A binder for the UPF0235 protein DMG25_06160 from Acidobacteriota faces a surface of mixed chemistry. The site lies mostly on β-strands, where aromatic and aliphatic side chains sit among charged ones, so covering the nonpolar groups risks taking water away from polar neighbours. All structures and binding outcomes described here are computed predictions, with no experimental measurement behind them.

The target sequence is: MARLPETSFHIDGNSVSFWVQVKPRSSRQGLELASPGELYLRIHAAPTEGQANEACVQFLARHLRLPQNSVSILAGSRSRRKLIRVTGRSARETVERLQTLVALGTEKESPESKAGRKRSRERGRLTTDN

The starting design is a helical minibinder of 73 residues: MSKRERYLKAILRIAQKAMKKGEEEGSEELLNMAAFLFSMYNAYKSGKDLSSLAEALRKLREKYPEGAKLFAQ

Modelled complex:
């Protein structure tokens, strides 16, 4: 089971902060544990500052079921390495939801992960896309 | 410049140095220290009392000894 170490979450009240390395122009969006303590956030958006930042906030807010203003970038707004802050009802609940997203996004055999590495079309059928 | 403003600028400067250096060197320690410093910066900017700041910085330097060098300028 892929999990980010508990020491990677910085908790202050109901706020949880953590680092991600943003991977723009990905065919699949998700949180992926690349190595112990290193978290990738894959997004579709182009690498420009405004688009990347907006995509990070939108993805996290949507999947954590929080308003977009509950997610902010504390540092690294011009960098692919960003410090994300999420403020929910409970830091513990937020961490649990984040770990669920990490586990799902880290599965290499998931249909979403496989589809993200290939075109979104049906694979292996009467197509010429190789 | 007020004492609060001086401390806030110093915290931010060190946080930014730690982030840049941590990214360049791939140092988890420097990135973790930067995260704490950015969080402290936001808390003190929002009105948290500064009377405990020296103790918080001392604990931070003990926790992250390689990053403590950045406090020496």
């Amino acid at each position: 089971m892929a999990r980010l170490p508990e020491t990677s979450f910085h908790i202050d009240g109901n706020s949880v902060s953590f680092w991600v390395q943003v991977k723009p122009r990905s065919s699949r969006q998700g949180l992926e544990l690349a190595s112990p303590g290193e978290l990738y956030l894959r997004i579709h958006a182009a690498p420009t500052e405004g688009q990347a930042n907006e995509a990070c906030v939108q993805f996290l807010a949507r999947h954590l079921r929080l308003p977009q203003n509950s997610v902010s970038i504390l540092a690294g707004s011009r960098s692919r390495r960003k410090l994300i802050r999420v403020t929910g009802r409970s830091a513990r609940e937020t961490v649990e939801r984040l770990q669920t997203l990490v586990a799902l996004g880290t599965e290499k055999e998931s249909p979403e992960s496989k589809a993200g590495r290939k075109r979104s079309r049906e694979r292996g059928r009467l197509t010429t896309d190789n | 410049m007020s004492k609060r403003e001086r401390y806030l600028k110093a915290i931010l400067r060190i946080a930014q140095k730690a982030m840049k250096k941590g990214e360049e060197e791939g140092s988890e320690e420097l990135l973790n220290m930067a995260a704490f410093l950015f969080s402290m910066y936001n808390a003190y900017k929002s009105g948290k009392d500064l009377s405990s700041l020296a103790e918080a910085l001392r604990k931070l330097r003990e926790k992250y000894p390689e990053g403590a060098k950045l406090f020496a300028q």

Each variant is made from the best design so far, called the reference, and is compared with it. Replacements always refer to the binder.

The first variant combines E23W and A34M. Binder Glu23, in helix 1, rests against target Arg81, while Ala34, in helix 2, only grazes target Trp19. The result is a predicted loss, and the starting design remains the reference. No reliable binding pose emerges. Either larger side chain might crowd the interface, but their effects cannot be separated.

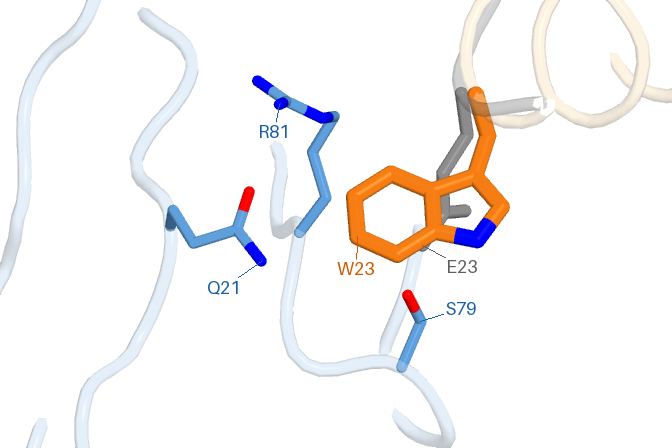
E23W overlaid on the reference pose near target Gln21, Ser79 and Arg81, with the old side chain gray, the new one orange and target residues blue. Dashes in these pictures mark polar contacts in a single prediction; a bond that most other predictions lack is treated as absent in the text.

M19N and N32H alter two contacts with aromatic rings: binder Met19 lies against target Trp19, and binder Asn32 against target His10. By the model, this variant is less likely to bind, and it is dropped. Its placement on the target is uncertain, so the contacts cannot show which replacement is responsible.

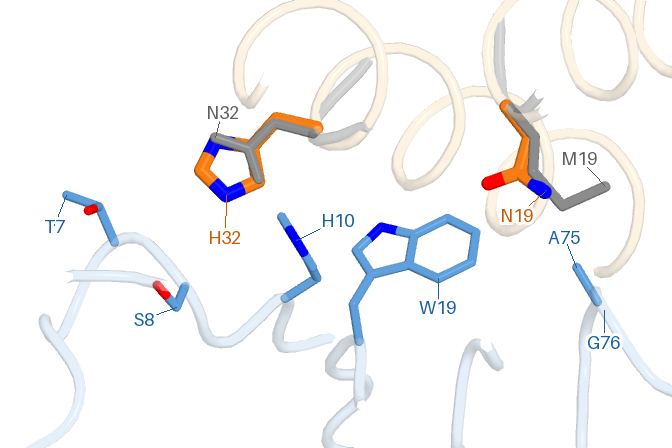
N32H and M19N overlaid on the reference pose, with target Thr7, Ser8, His10, Trp19, Ala75 and Gly76.

S39T and N42D both fall in helix 2, where Ser39 brushes target Ser17 and Leu74, and Asn42 leans on Leu74. The modelled interface improves, and both replacements enter the reference. Thr39 makes the same light contacts as serine, whereas Asp42 forms a salt bridge with target Arg85. That charge pair is the likelier source of the gain, although Thr39 may contribute.

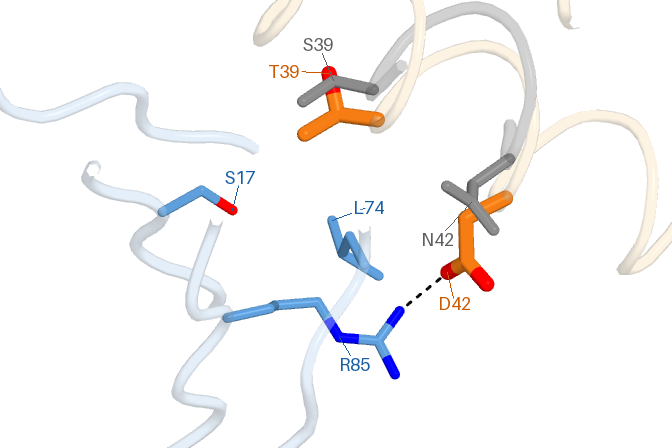
N42D and S39T with target Ser17, Leu74 and Arg85.

E28D shortens binder Glu28, which has no lasting target contact, and N32D puts a carboxylate on the residue lying against target His10. Predicted binding is essentially unchanged, and the reference stands. Asp28 still finds no partner, while Asp32 hydrogen-bonds to His10. The new bond may only repay the cost of partly removing water from a charged group.

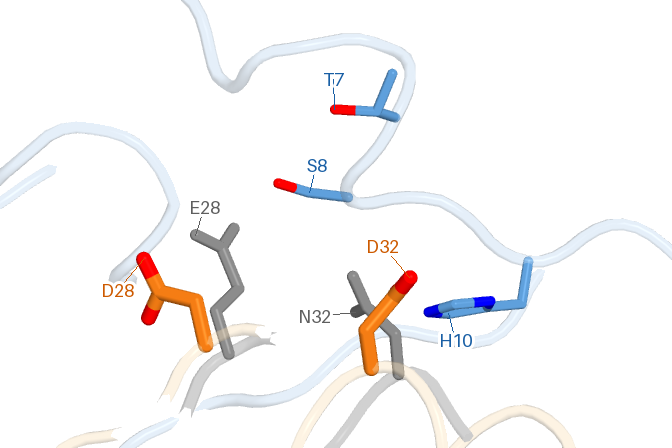
N32D and E28D with target Thr7, Ser8 and His10.

A35Q lengthens a helix 2 side chain that sits among target His10, Trp19 and Leu83. The variant is expected to be a weaker binder and is not kept. The model cannot place it with confidence. A space that suits a methyl group probably has too little room for glutamine, whose amide would also need hydrogen-bond partners.

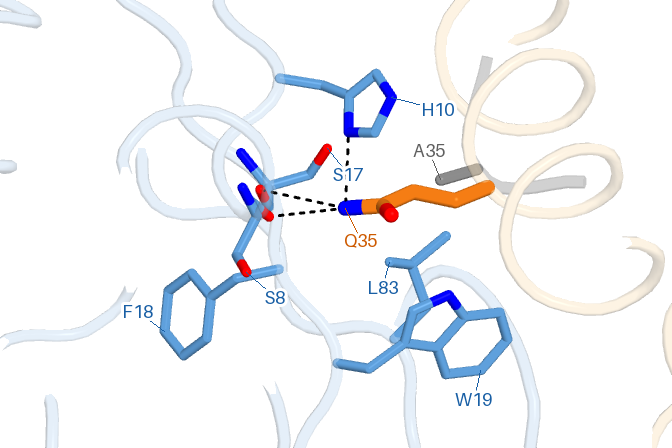
A35Q with target Ser8, His10, Ser17, Phe18, Trp19 and Leu83.

E28A removes the charge of the unengaged binder Glu28, and N32K substitutes lysine for the asparagine beside target His10. The modelled interface deteriorates, so neither is retained. Ala28 makes no stable contact, and Lys32 gives up His10 for a glancing touch on target Thr7. Losing the histidine contact without a firm substitute is a plausible cause, though the replacements are not tested apart.

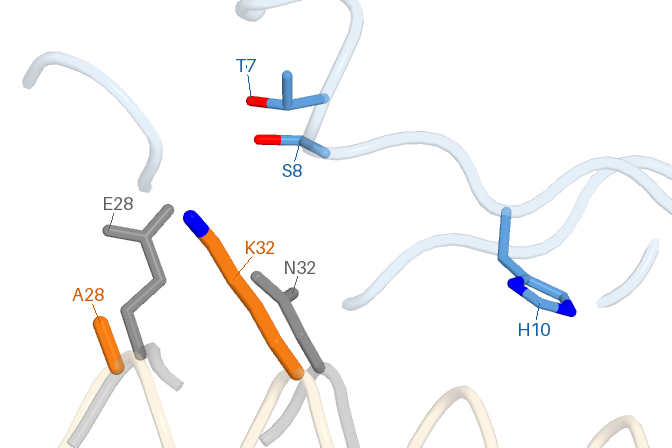
N32K and E28A with target Thr7, Ser8 and His10.

M19F and L31Y bring aromatic rings to target Trp19. Binder Met19 and Leu31 both touch that residue, and Leu31 also has a backbone hydrogen bond with it and contacts target Arg81. A predicted loss follows, leaving the reference as it is. Tyr31 preserves the leucine's contacts, and Phe19 reaches target Gly76 and Arg81 as well as Trp19. Elsewhere, binder Lys48 gains a salt bridge with target Asp12, but binder Glu23 loses Arg81. The rings may displace Glu23, although the contacts do not clearly explain the outcome.

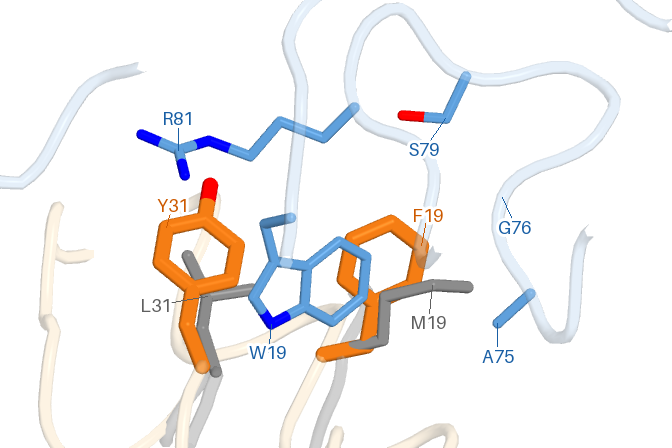
M19F and L31Y with target Trp19, Ala75, Gly76, Ser79 and Arg81.

E28K reverses the charge of binder Glu28, which lies early in helix 2 without a target partner. The model finds this variant more likely to bind, and it becomes the reference. Lys28 donates a hydrogen bond to the backbone of target Pro36, and binder Glu23 now forms a salt bridge with target Arg81. Lysine's long side chain and terminal amine probably let it engage a loop carbonyl, which glutamate, aspartate and alanine side chains cannot do.

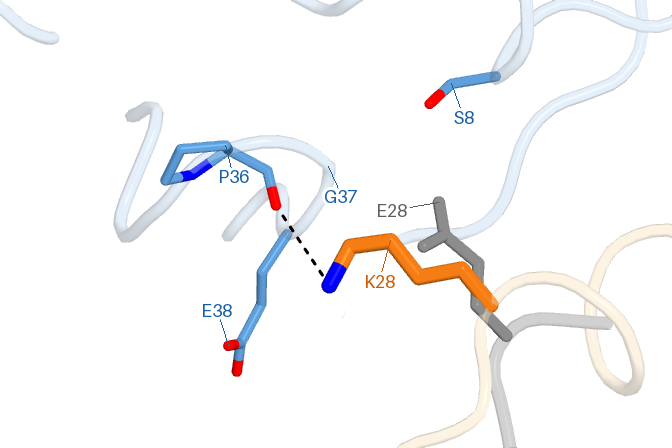
E28K with target Ser8, Pro36, Gly37 and Glu38.

D42N restores the original amide in place of binder Asp42, which touches target Leu74 and pairs with target Arg85. The predicted loss is large, and aspartate stays. Asn42 still touches Leu74 and hydrogen-bonds to Arg85, but the salt bridge is gone. Because the two side chains are nearly the same shape, the comparison points to negative charge as the important property here.

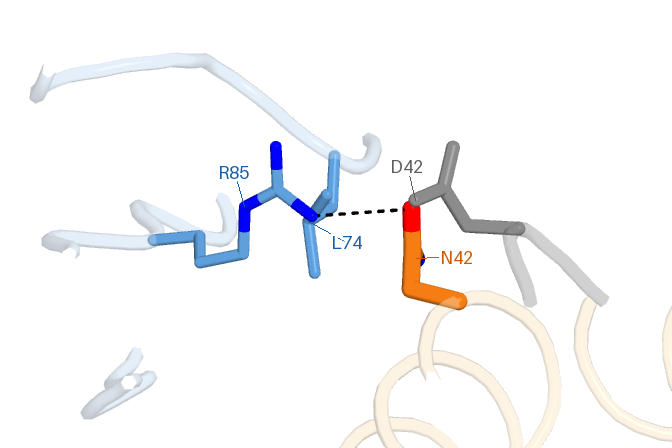
D42N with target Leu74 and Arg85.

F38V shrinks binder Phe38, whose ring extends from helix 2 over target Trp19, Ala75 and Leu83. This variant is expected to be a much weaker binder and is discarded. It has no dependable pose. Valine is probably too short to cover this nonpolar patch, and its β-branching is also less favorable in a helix.

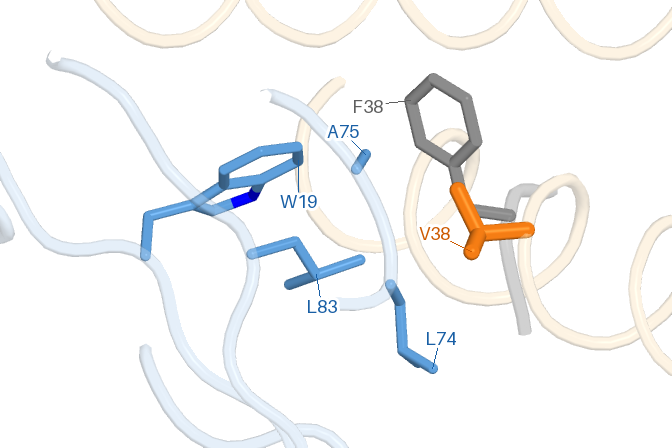
F38V with target Trp19, Leu74, Ala75 and Leu83.

M19Q, A43D, A56K and F71L place one replacement in each of the four helices. Of the old residues, only Met19 consistently touches the target, at Trp19. The modelled interface improves greatly, and all four are carried forward. Gln19 stays against Trp19, and Leu71 has no persistent target contact. Asp43 forms a salt bridge with target Arg85 but also approaches the like-charged target Asp12, which in turn pairs with Lys56.

Nearby, binder Thr39 now touches target His10 and hydrogen-bonds to target Ser17. Binder Asn32 and Ala35 leave His10, and Asn32 bonds to the backbone of target Thr7. The extended charge network is a plausible explanation, with Lys56 perhaps offsetting repulsion between the aspartates, but no single replacement can be credited.

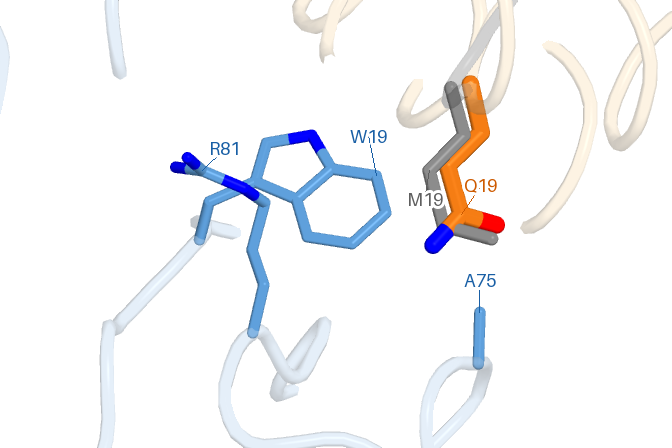
M19Q with target Trp19, Ala75 and Arg81.

K28V replaces the binder lysine that, in this reference, lies against target Gly37 and hydrogen-bonds to its backbone. The variant is less likely to bind, by the model, and Lys28 is retained. Val28 has no stable hold on the target, which supports the inference that this position benefits from a long hydrogen-bond donor.

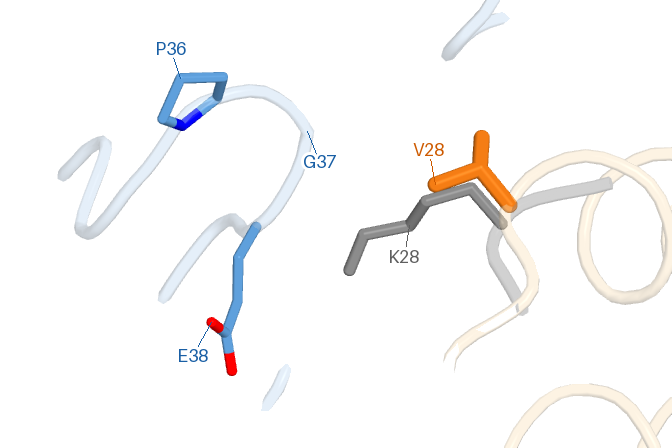
K28V with target Pro36, Gly37 and Glu38.

Q19R, T39Y, D42N and K59F are made together. In the reference, Gln19 touches target Trp19, Thr39 engages target His10 and Ser17, Asp42 meets target Leu74 and Arg85, and Lys59 has no regular partner. The outcome is a large predicted loss, and none is adopted. No trustworthy pose is found. D42N is costly alone in an earlier reference and probably contributes, while tyrosine may be too bulky for the space around Thr39.

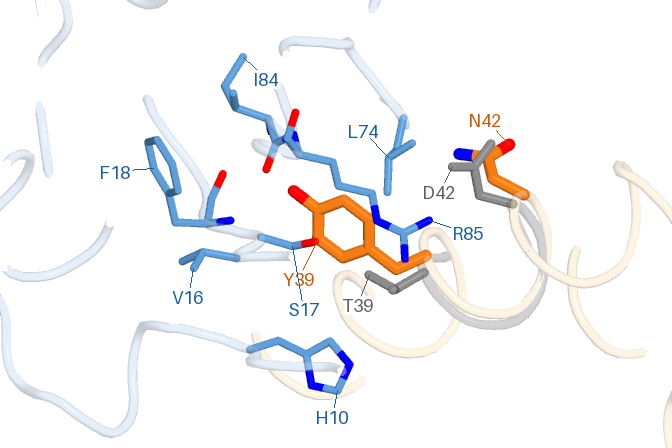
T39Y and D42N overlaid on the reference pose, with target His10, Val16, Ser17, Phe18, Leu74, Ile84 and Arg85.

F36L exchanges the ring of binder Phe36, which rests on target His10, for a smaller aliphatic group. By the model, binding becomes far less likely, so phenylalanine remains. The variant cannot be positioned reliably. Since leucine is also nonpolar and suits helices, the size or flat aromatic face of Phe36 appears to be what matters beside the histidine.

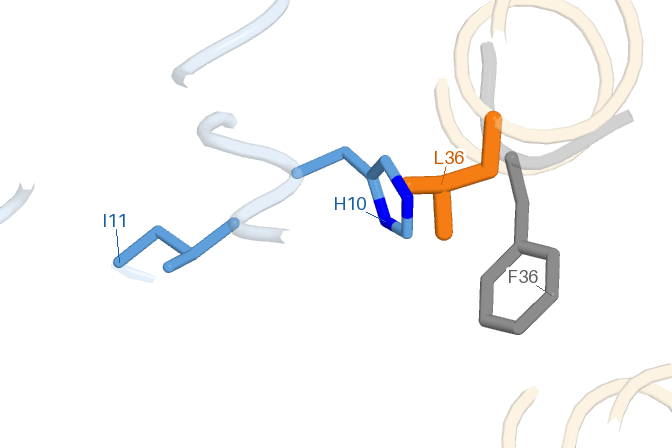
F36L overlaid on the reference pose, with target His10 and Ile11.

F38I and D43A change a nonpolar and a charged contact. Binder Phe38 now covers target Trp19, Leu74, Ala75 and Leu83, while binder Asp43 pairs with target Arg85 near Asp12. The modelled interface deteriorates sharply, and the reference is unchanged. With the pose uncertain, no new contacts can be assigned. Isoleucine may share valine's shortcomings at position 38, and removing the Asp43 salt bridge may add to the loss.

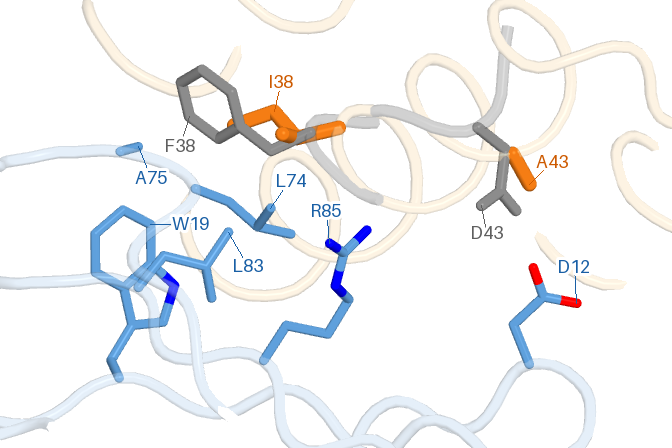
F38I and D43A with target Asp12, Trp19, Leu74, Ala75, Leu83 and Arg85.

Another variant combines E23Q, L31M, N32H and F38I. Beforehand, Glu23 pairs with target Arg81, Leu31 holds target Trp19, Asn32 bonds to the backbone of target Thr7, and Phe38 covers the nonpolar patch. It is expected to be a far weaker binder and is set aside. The model settles on no convincing pose. Every variant lacking Phe38 fares very poorly, making F38I a likely contributor, but the other three replacements may matter too.

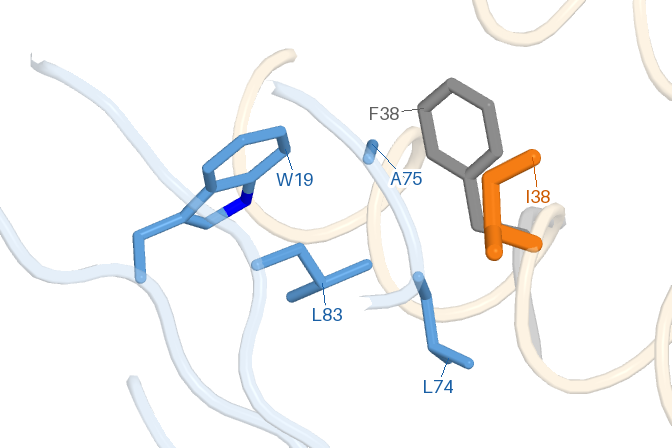
F38I overlaid on the reference pose, with target Trp19, Leu74, Ala75 and Leu83.

The best design overall carries M19Q, E28K, S39T, N42D, A43D, A56K and F71L. It shows a large predicted gain over the starting design, and its interface is modelled with confidence. Its sequence is: MSKRERYLKAILRIAQKAQKKGEEEGSKELLNMAAFLFTMYDDYKSGKDLSSLAEKLRKLREKYPEGAKLLAQ

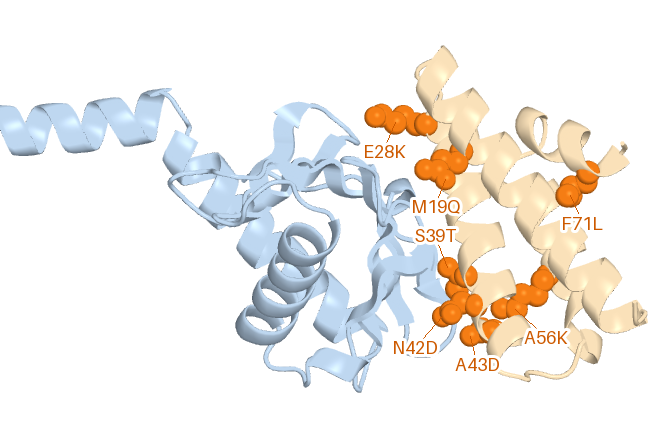
The final complex, with the target pale blue, the binder pale orange and side chains that differ from the start as orange spheres.

The predictions favor a binder whose helix 2 carries most of the interface. Its nonpolar centre calls for aromatic rings at binder positions 38, over target Trp19, Leu74, Ala75 and Leu83, and 36, against target His10. A small residue suits position 35, beside target Leu83. Binder Leu31 and Gln19 flank Trp19, although glutamine is not shown to be better than methionine on its own.

Around this centre, the predictions favor complementary charges and hydrogen bonds. The clearest evidence is for a carboxylate at binder position 42, facing target Arg85, and a long donor such as lysine at 28, reaching the target backbone at Pro36 or Gly37. Support is less direct for the binder-to-target pairs Asp43 with Arg85, Lys56 with Asp12, Glu23 with Arg81, Thr39 with Ser17 and Asn32 with Thr7, because these positions change only in combinations.

By the same predictions, the changes to avoid are aliphatic substitutes for Phe36 or Phe38, a long polar side chain at 35, a neutral amide at 42 and a short nonpolar residue at 28. Adding rings at 19 and 31 together is also disfavored, even though it creates new contacts with the target.